Substitution by Substitution: An Antibody Against a Se/S Carrier Protein-like Domain

The target is a Se/S carrier protein-like domain-containing protein from Bacillota, and the sequence used here may be one domain of it.

Target sequence: MTLYIKVGSITNAQRSQRSLRQKGYKSIIKKLENPSPQDGCGYMVVVNTYTEEPISILIKEGIQIRGVERK

Starting antibody Fv, heavy chain (HC) and light chain (LC), each numbered sequentially along the chain shown: VH: QVQLQQSGAEVKKPGESLKISCKGSGYNIFYSVTGWVRQMPGKGLEWMGIILELLSIIRYSPSFQGQVTISADKSISTAYMQWSSLKASDTAMYYCARSSNFNLYRLGLTEPGSDVIWGQGTMVTVSS VL: DIQMTQSPSTLSASVGDRVTITCRASQSIYSYLAWYQQKPGKAPKLLIYQASSLQSGVPSRFSGSESGTEFTLTISSLQPDDFATYYCQQGYSTPLTFGQGTKLEIK

Structure prediction before any mutation:
């Protein structure tokens, strides 16, 4: 599955990507397209994975997750 | 495949406690929004609240705040709804539902592209 | 809290008819509106999300539209399987309120 993890700032997205790489997960940073008024501008980290582990890694790093989409 | 399995029907008396369950299989409920919906006999759907244990979020409808407790147990992929003292007016069908996607600001079950699944319902009858 | 006013409460129609059910939100909810179908004794089934997006496996005779704070569910040619109660639900902010429902009776 592919996880799309909304993390807000570009700084949080870069931290997320680094933390995931240290745990063996490749990821892509994408800017939110057509965000809702509630979302505002922001970034997400995109990860191909068989598990939910990437989400847990980011939480342990203190990264505020604003949303998750699974595809 | 993703499924929600709810606990069986309950017949209780006023003043008794009750804890009903909603078990996710094919996924762990910890990582997803689980919502609870009440349907009184012959009535419409009422949103009761949600849990997203991953982020330590529990939200109640104002109508249900202080009336029930929503919780979850990650180790067995199960969400719960609990009454400390049932009333006859608690007689209803109770559904749980899960969304694959969530947004912190909306916490809704119908984010774009979501797979939304419903449990079969737990009928709770409280007779005085 | 966002109130959802659904109309009509009951609708009678014949097989083959075009039917519409409406919901009005008490404030802007953008496109965060879902439509559910519920048959007696069954859990609700999601038909439409994001006001107009058809859920996978739902027949194409179902469609949703929006204009401001008004939302419409349309069944283009009513089938016997469409006998049910329909609910809208806003998904914009908690509490995630439902409309009161529309019972669709065929005939």
């Amino acid at each position: 599955m592919t996880l799309y993890i909304k993390v807000g700032s570009i700084t949080n997205a870069q931290r997320s990507q680094r933390s995931l790489r240290q745990k063996g997960y490749k990821s892509i940073i994408k800017k939110l397209e057509n965000p809702s008024p509630q979302d505002g501008c922001g970034y997400m980290v995109v990860v191909n994975t068989y598990t939910e582990e990437p989400i847990s890694i980011l939480i342990k790093e203190g990264i505020q997750i604003r949303g998750v989409e699974r595809k | 495949q993703v499924q929600l399995q709810q606990s069986g029907a309950e017949v209780k008396k006023p003043g008794e406690s009750l804890k009903i369950s909603c078990k996710g299989s094919g996924y762990n409920i910890f990582y997803s929004v689980t919502g609870w919906v009440r349907q009184m006999p012959g009535k419409g759907l009422e949103w009761m609240g949600i849990i997203l244990e991953l982020l330590s979020i529990i939200r109640y409808s104002p109508s249900f705040q202080g009336q029930v407790t929503i919780s979850a147990d990650k180790s067995i992929s199960t969400a719960y709804m609990q009454w400390s003292s049932l009333k006859a007016s608690d007689t209803a069908m109770y559904y749980c539902a899960r969304s694959s996607n969530f947004n912190l600001y909306r916490l809704g079950l119908t984010e774009p592209g979501s797979d939304v699944i419903w449990g079969q319902g737990t009928m709770v009858t409280v007779s005085s | 809290d966002i109130q959802m006013t659904q109309s009509p409460s009951t609708l009678s129609a014949s097989v083959g008819d075009r039917v519409t059910i409406t919901c009005r939100a008490s404030q802007s909810i953008y496109s965060y509106l879902a439509w559910y179908q519920q048959k007696p004794g069954k859990a609700p089934k999601l038909l439409i999300y994001q006001a107009s997006s058809l859920q996978s496996g739902v027949p194409s005779r179902f469609s949703g539209s929006e204009s401001g704070t008004e939302f419409t569910l349309t069944i283009s040619s009513l089938q016997p399987d469409d006998f049910a109660t329909y609910y809208c639900q806003q998904g914009y902010s908690t509490p995630l309120t439902f409309g009161q429902g529309t019972k669709l009776e065929i005939k």

Everything below is computed: a structure prediction model supplies both the poses and the interface score behind each verdict, and no assay has tested any of it.

Problem: The first trial makes the substitution F102L in HC. Phe102 sits in CDR-H3, where it packs against the target's Ile65, Gly67 and Val68 and pairs backbone to backbone with Val68. True or false: the F102L variant is predicted to outperform the reference, here the starting design, in binding the target.

Solution: False; it is predicted to underperform by a wide margin, so the reference stays as it is. Leu102 keeps the backbone pairing and its packing on Val68, but loses Ile65 and Gly67. Tyr92 of LC also loses its backbone hydrogen bond to the target's Gln38. A likely reason is that leucine lacks the broad, flat aromatic ring that covers this patch.

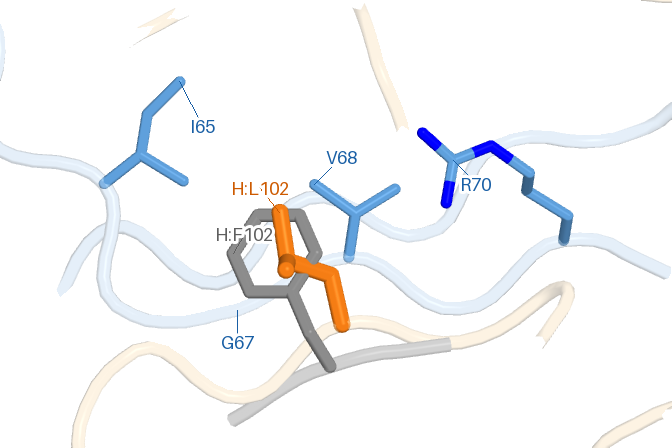
Close-up of F102L in HC, with the old side chain in gray, the new one in orange and the target's Ile65, Gly67, Val68 and Arg70 in blue. Here and below, any dashes link polar atoms that lie close in one sampled model; only those that persist from model to model count as bonds in the text.

Problem: The next trial moves to the light chain with Y30S. Tyr30, in CDR-L1, packs on the target's Pro37. Is predicted binding to the target preserved, improved or reduced following Y30S?

Solution: Preserved, according to the model, and the reference is unchanged. Ser30 makes no lasting contact with the target, so the packing on Pro37 disappears at no visible cost. The inference is that this edge contact contributes little.

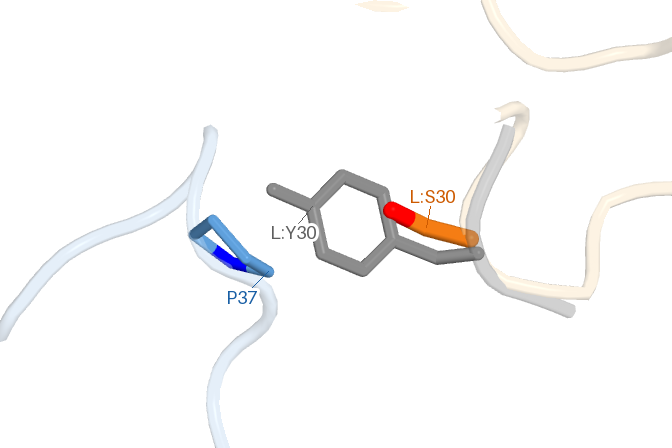
Close-up of Y30S in LC, with the target's Pro37.

Problem: Two HC substitutions come together here, Y31H and L104N. Tyr31, in CDR-H1, packs on the target's Glu52 and Ile55, hydrogen-bonds to Ser56, and uses its backbone to hydrogen-bond to Arg70. Leu104, in CDR-H3, packs on Arg66 and pairs with it backbone to backbone. Is the double variant predicted to be a weaker or stronger partner for the target?

Solution: Weaker, it appears, and the reference stands. His31 trades the hydrogen bond to Ser56 for one to Glu52 and keeps its other contacts. Asn104 keeps both of Leu104's contacts, while Arg106 of HC stops packing on Gln38. Asparagine is more polar than leucine, which may not suit position 104, but the trial cannot say which substitution does the harm.

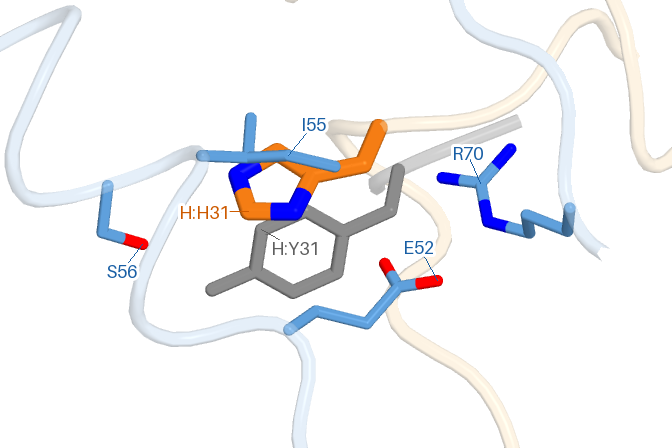
Close-up of Y31H in HC, with the target's Glu52, Ile55, Ser56 and Arg70.

Problem: This trial is S100E in HC. Ser100, at the start of the CDR-H3 contacts, reaches the target through a backbone hydrogen bond to Arg70. Would swapping the reference for the S100E variant improve our predicted hit against the target?

Solution: No, the model calls it a setback, and the reference is kept. Glu100 holds the backbone hydrogen bond and adds packing on Arg70. An acid beside an arginine sounds favorable on charge alone, so these contacts do not explain the loss.

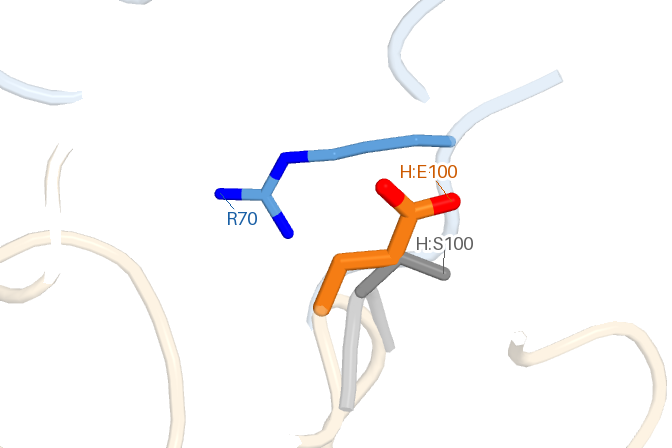
Close-up of S100E in HC, with the target's Arg70.

Problem: Now Y31Q and L55V are made together in HC. Tyr31 has the contacts described above, with Glu52, Ile55, Ser56 and Arg70. Leu55, in CDR-H2, packs on the target's Ile59. Say whether this pair raises predicted binding.

Solution: It doesn't; it lowers it, and the reference remains. Gln31 reproduces every listed contact of Tyr31, whereas Val55 leaves Ile59 and only grazes Ile65. The shorter valine may reach less well, but glutamine also gives up an aromatic ring, so the blame cannot be assigned.

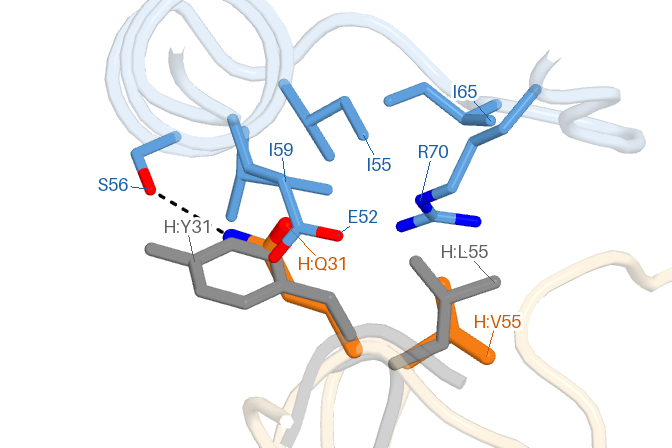
Close-up of Y31Q and L55V in HC, with the target's Glu52, Ile55, Ser56, Ile59, Ile65 and Arg70.

Problem: Another HC pair follows, Y31L with N101T. Tyr31 is as before. Asn101, in CDR-H3, packs on the target's Glu69, and its side chain hydrogen-bonds to the backbone of Arg70. Would you be so kind as to tell me whether this variant is predicted to bind the target more tightly or more loosely than the reference does?

Solution: Much more loosely, unfortunately, so the reference does not change. Leu31 keeps Glu52 and the backbone hydrogen bond to Arg70, but loses Ile55 and Ser56. Thr101 still packs on Glu69 without the hydrogen bond to Arg70's backbone. Arg106 again loses its packing on Gln38. Leucine cannot make a side-chain hydrogen bond, a plausible part of the loss, though the two substitutions are not separated.

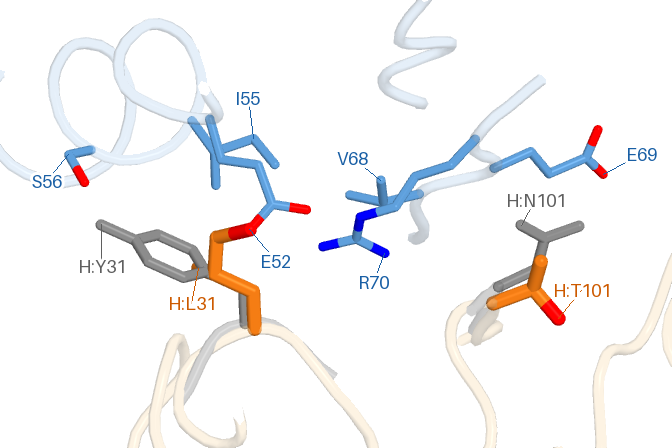
Close-up of Y31L and N101T in HC, with the target's Glu52, Ile55, Ser56, Val68, Glu69 and Arg70.

Problem: S32H in HC is next. Ser32, in CDR-H1, does no more than brush the target's Arg70. True or false: the S32H variant is predicted to outperform the reference in binding the target.

Solution: True, it is predicted to outperform it, and it becomes the new reference. His32 hydrogen-bonds to Glu52 and packs on Arg70. The probable reason is size and polarity: histidine is large enough to engage both residues, where serine is too small to do much.

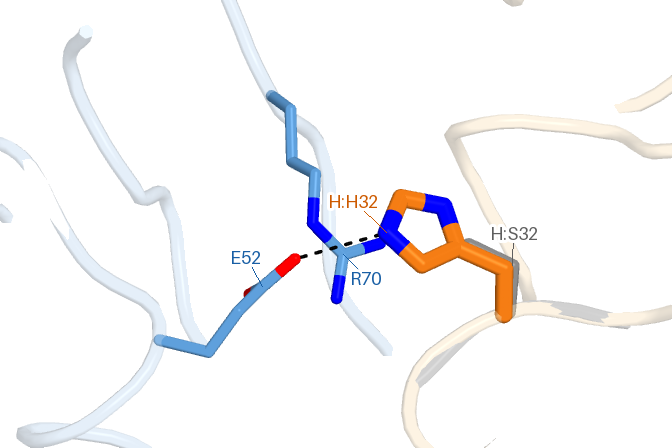
Close-up of S32H in HC, with the target's Glu52 and Arg70.

Problem: On top of His32, this trial makes V33L and L54V in HC. Val33, in CDR-H1, has no lasting contact with the target. Leu54, in CDR-H2, packs on Ile55 and Ile59. Is predicted binding preserved, improved or reduced following the two substitutions?

Solution: Improved, by the model's reckoning, and both substitutions carry forward into the reference. Leu33 still does not touch the target, and Val54 packs on the same two isoleucines. Around them, His32 gains a hydrogen bond to Arg70 and Leu55 now packs on Ile59. Val54 stays hydrophobic against a hydrophobic surface, which fits, but the gain belongs to the pair.

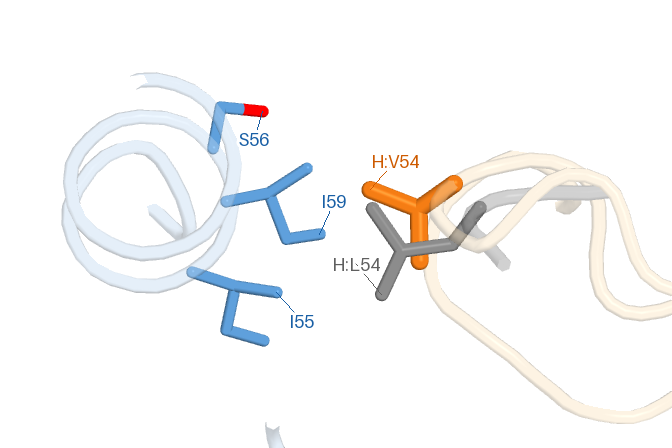
Close-up of L54V in HC, with the target's Ile55, Ser56 and Ile59.

Problem: This trial combines N101Y and F102L in HC. Asn101 packs on Glu69 and hydrogen-bonds to the backbone of Arg70; Phe102 covers Ile65, Gly67 and Val68 and pairs with Val68 through the backbone. Is the double variant predicted to be a weaker or stronger partner for the target?

Solution: Far weaker, it appears, and the reference holds. The model does not settle on a pose it trusts, so there are no new contacts to interpret. Losing an aromatic ring at 102 probably hurts, as in the first trial, but the share due to Tyr101 is unknown.

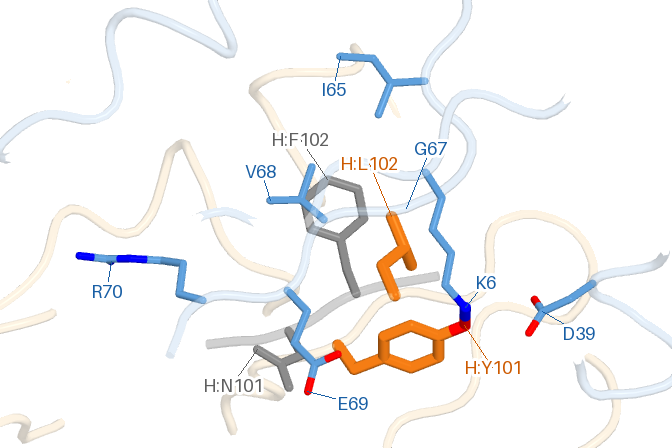
Close-up of N101Y and F102L in HC, with the target's Lys6, Asp39, Ile65, Gly67, Val68, Glu69 and Arg70.

Problem: F102L returns, this time alone and on the improved reference. Phe102's contacts are the same as before: Ile65, Gly67 and Val68. Would swapping the reference for this variant improve our predicted hit against the target?

Solution: No, a predicted setback, and the reference is retained. Leu102 again keeps only Val68, by packing and backbone pairing. Tyr105 of HC gains a hydrogen bond to Arg66, which does not make up the difference. The same inference holds: leucine offers less surface than phenylalanine here.

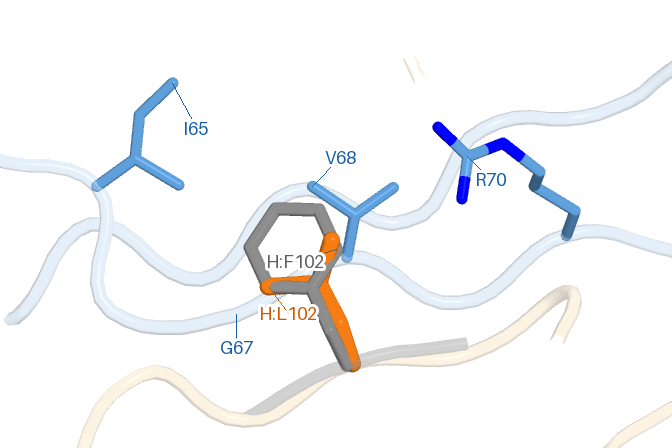
Close-up of F102L in HC on the later reference, with the target's Ile65, Gly67, Val68 and Arg70.

Problem: One substitution per chain now, N101P in HC and Y92F in LC. Asn101 has the contacts with Glu69 and Arg70 given above. Tyr92, in CDR-L3, packs on the target's Gln38 and hydrogen-bonds to it through its backbone. Say whether the combination raises predicted binding.

Solution: It doesn't; it lowers it sharply, and the reference stays put. The predicted pose is too uncertain to read contacts from. Proline is rigid and has no polar side chain to replace asparagine's hydrogen bond, a reasonable suspicion, but the trial does not isolate it from Y92F.

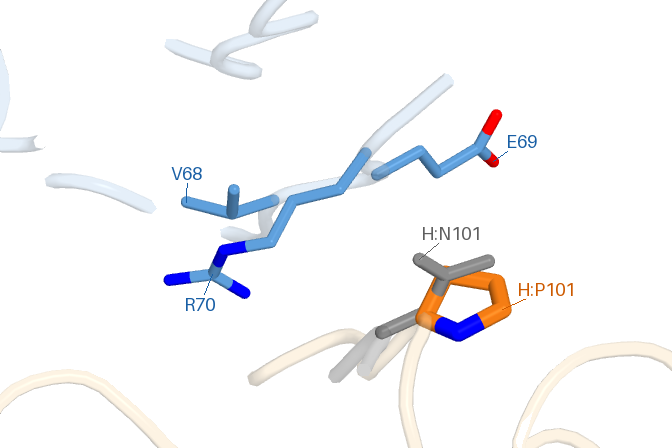
Close-up of N101P in HC, with the variant laid onto the earlier design's pose and the target's Val68, Glu69 and Arg70 drawn.

Problem: LC position 30 comes up again with Y30V. Tyr30 still packs on Pro37. Would you be so kind as to tell me whether this variant is predicted to bind more tightly or more loosely than the reference does?

Solution: Neither; it is expected to bind about as well, and the reference is not replaced. Val30 has no lasting contact with the target, just like Ser30 earlier. Polar or hydrophobic, a small residue here seems to make little difference.

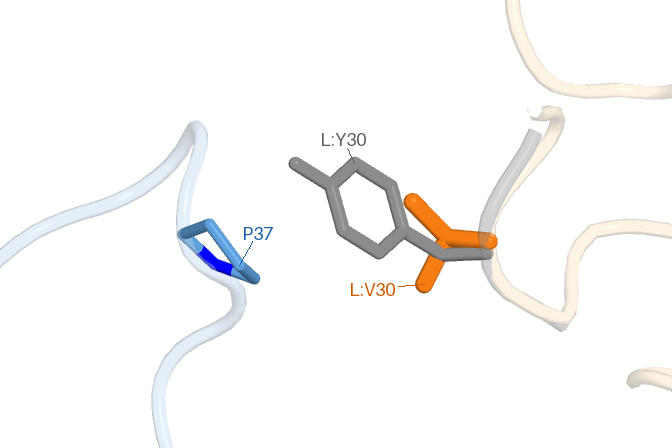
Close-up of Y30V in LC, with the target's Pro37.

Problem: L104V in HC is the next trial. Leu104 packs on Arg66 and pairs with it backbone to backbone. True or false: the L104V variant is predicted to outperform the reference in binding the target.

Solution: True, the model places it ahead, and Val104 joins the reference. Valine keeps both contacts, and the neighboring Tyr105 gains a hydrogen bond to Arg66. Perhaps the smaller hydrophobic side chain simply fits better, though that is a guess from size alone.

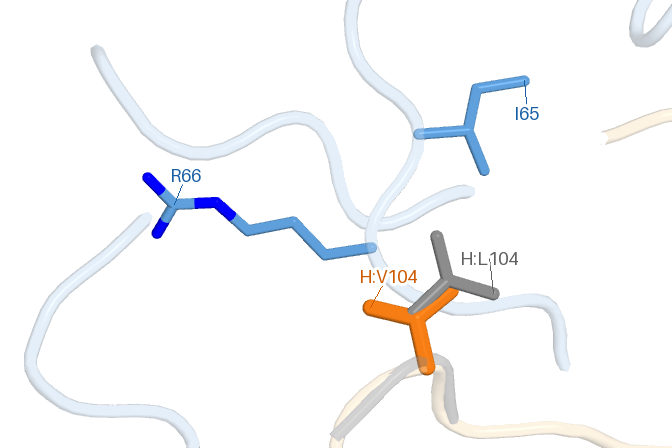
Close-up of L104V in HC, with the target's Ile65 and Arg66.

Problem: Y92L in LC is tried by itself. Tyr92 packs on Gln38 and hydrogen-bonds to it through its backbone. Is predicted binding preserved, improved or reduced following Y92L?

Solution: Preserved, as far as the model can tell, with no change of reference. Leu92 keeps the backbone hydrogen bond and loses the packing. Since that bond does not come from the side chain, it is no surprise that it can survive the substitution.

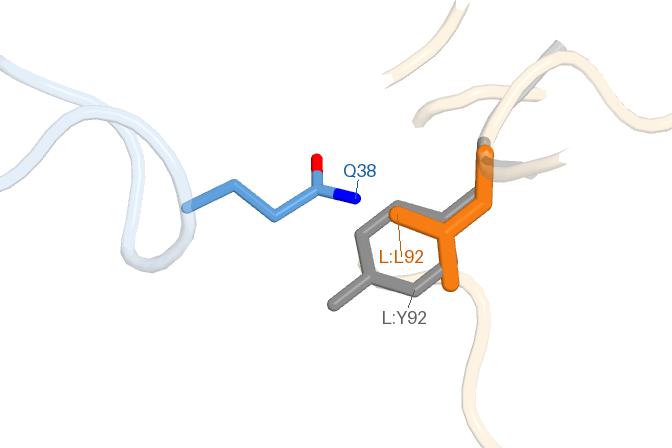
Close-up of Y92L in LC, with the target's Gln38.

Problem: Position 104 of HC is revisited with V104D. Val104 packs on Arg66 and pairs with its backbone. Is the V104D variant predicted to be a weaker or stronger partner for the target?

Solution: Weaker, it appears, and Val104 stays in the reference. Asp104 keeps both contacts and adds a salt bridge with Arg66 and a hydrogen bond to Gln64. Elsewhere, Phe102 loses Ile65, Asn103 loses its hydrogen bond to Asp39, and Tyr105 exchanges its hydrogen bond to Arg66 for one to Asp39. The new charge pairing seems not to repay what the neighbors give up.

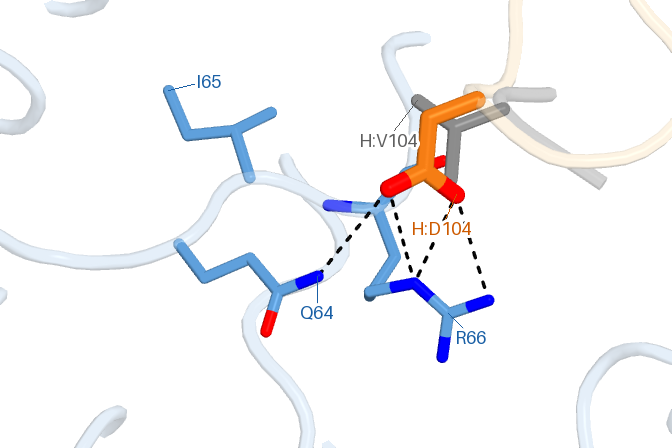
Close-up of V104D in HC, with the target's Gln64, Ile65 and Arg66.

Problem: V54E in HC puts an acid where Val54 packs on Ile55 and Ile59. Would swapping the reference for this variant improve our predicted hit against the target?

Solution: No, it's a lateral change in the prediction, and the reference is unaltered. Glu54 still packs on Ile59 and hydrogen-bonds to Ser56, but Tyr31 loses both its hydrogen bond to Ser56 and its packing on Ile55. One polar contact appears to replace another.

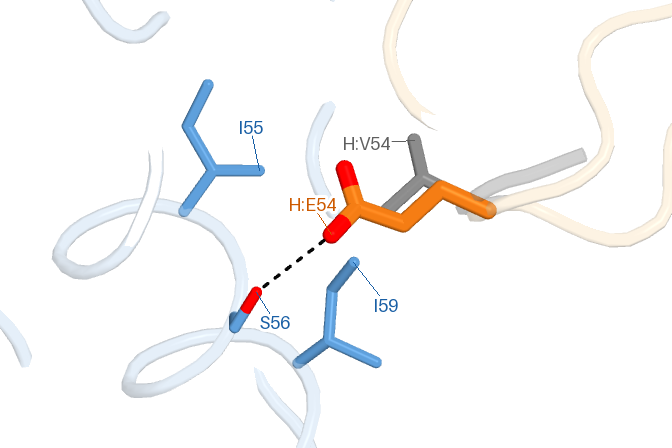
Close-up of V54E in HC, with the target's Ile55, Ser56 and Ile59.

Problem: R106Q in HC is paired with Y30G in LC. Arg106, in CDR-H3, hydrogen-bonds to Ser36 and Gln38 and packs on Gln38, although it lies near the like-charged Lys6. Tyr30 packs on Pro37. Say whether the pair raises predicted binding.

Solution: It doesn't; it lowers it, so the reference keeps its place. Gln106 merely skims Gln38, Gly30 has no lasting contact, and Tyr92 of LC loses both of its contacts with Gln38. Glutamine is shorter than arginine and may not reach as far. Other losses at LC 30 cost nothing, so suspicion leans toward R106Q, without proof.

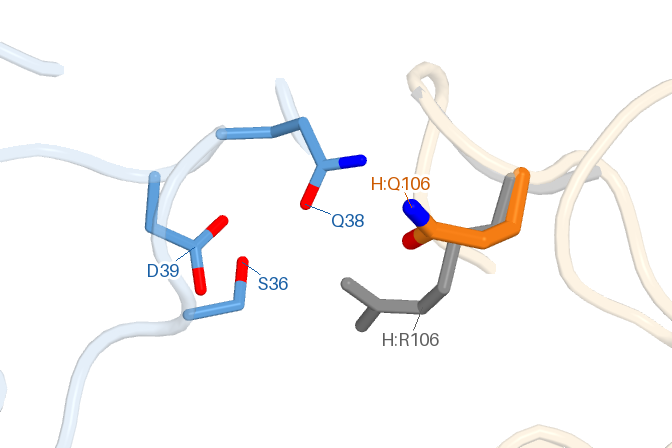
Close-up of R106Q in HC, with the target's Ser36, Gln38 and Asp39.

Problem: Y27H in HC changes a CDR-H1 residue that has no lasting contact with the target. Would you be so kind as to tell me whether this variant is predicted to bind more tightly or more loosely than the reference does?

Solution: Neither; predicted binding is about the same, and the reference is kept. His27 does not settle against the target either, which fits a flat result.

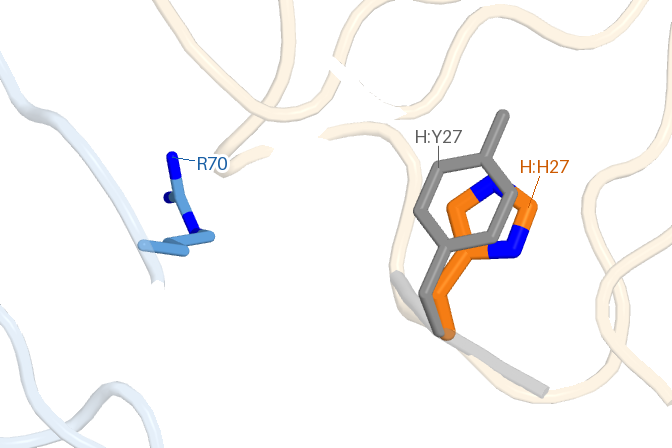
Close-up of Y27H in HC, with the target's Arg70.

The best design overall is therefore the one carrying S32H, V33L, L54V and L104V, all in HC. It is predicted to bind far better than the starting antibody.

Final design: VH: QVQLQQSGAEVKKPGESLKISCKGSGYNIFYHLTGWVRQMPGKGLEWMGIILEVLSIIRYSPSFQGQVTISADKSISTAYMQWSSLKASDTAMYYCARSSNFNVYRLGLTEPGSDVIWGQGTMVTVSS VL: DIQMTQSPSTLSASVGDRVTITCRASQSIYSYLAWYQQKPGKAPKLLIYQASSLQSGVPSRFSGSESGTEFTLTISSLQPDDFATYYCQQGYSTPLTFGQGTKLEIK

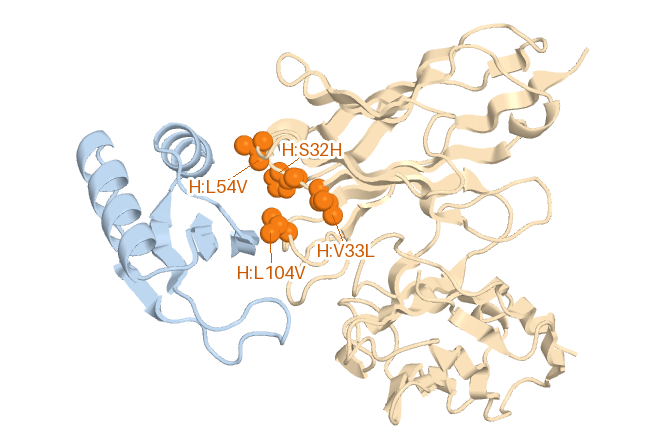
The whole final complex, with the target in pale blue, the binder in pale orange and the side chains that differ from the start as orange spheres.

What does this target want from a binder? The predictions favor a heavy chain that does most of the work. The clearest need is an aromatic side chain at HC 102, where Phe covers Ile65, Gly67 and Val68; Leu loses there both times it is tried alone. At HC 32, a side chain like His, able to engage both Glu52 and Arg70, is favored over a small Ser. At HC 104, beside Arg66, a compact hydrophobic Val is preferred to Leu, and Asp does worse despite its salt bridge. Acids near the target's arginines are best avoided at HC 100 and 104. HC 54 is more forgiving: Val arrives with a gain shared with V33L, and Glu is neutral.

Other advice is more tentative. Keeping Tyr31, Asn101 and Arg106 in HC looks prudent, since every variant that changes them falls, but each time another substitution is present. The same doubt covers Leu55. In LC, positions 30 and 92 tolerate the loss of their tyrosine side chains when changed alone, so they are the freer places to vary.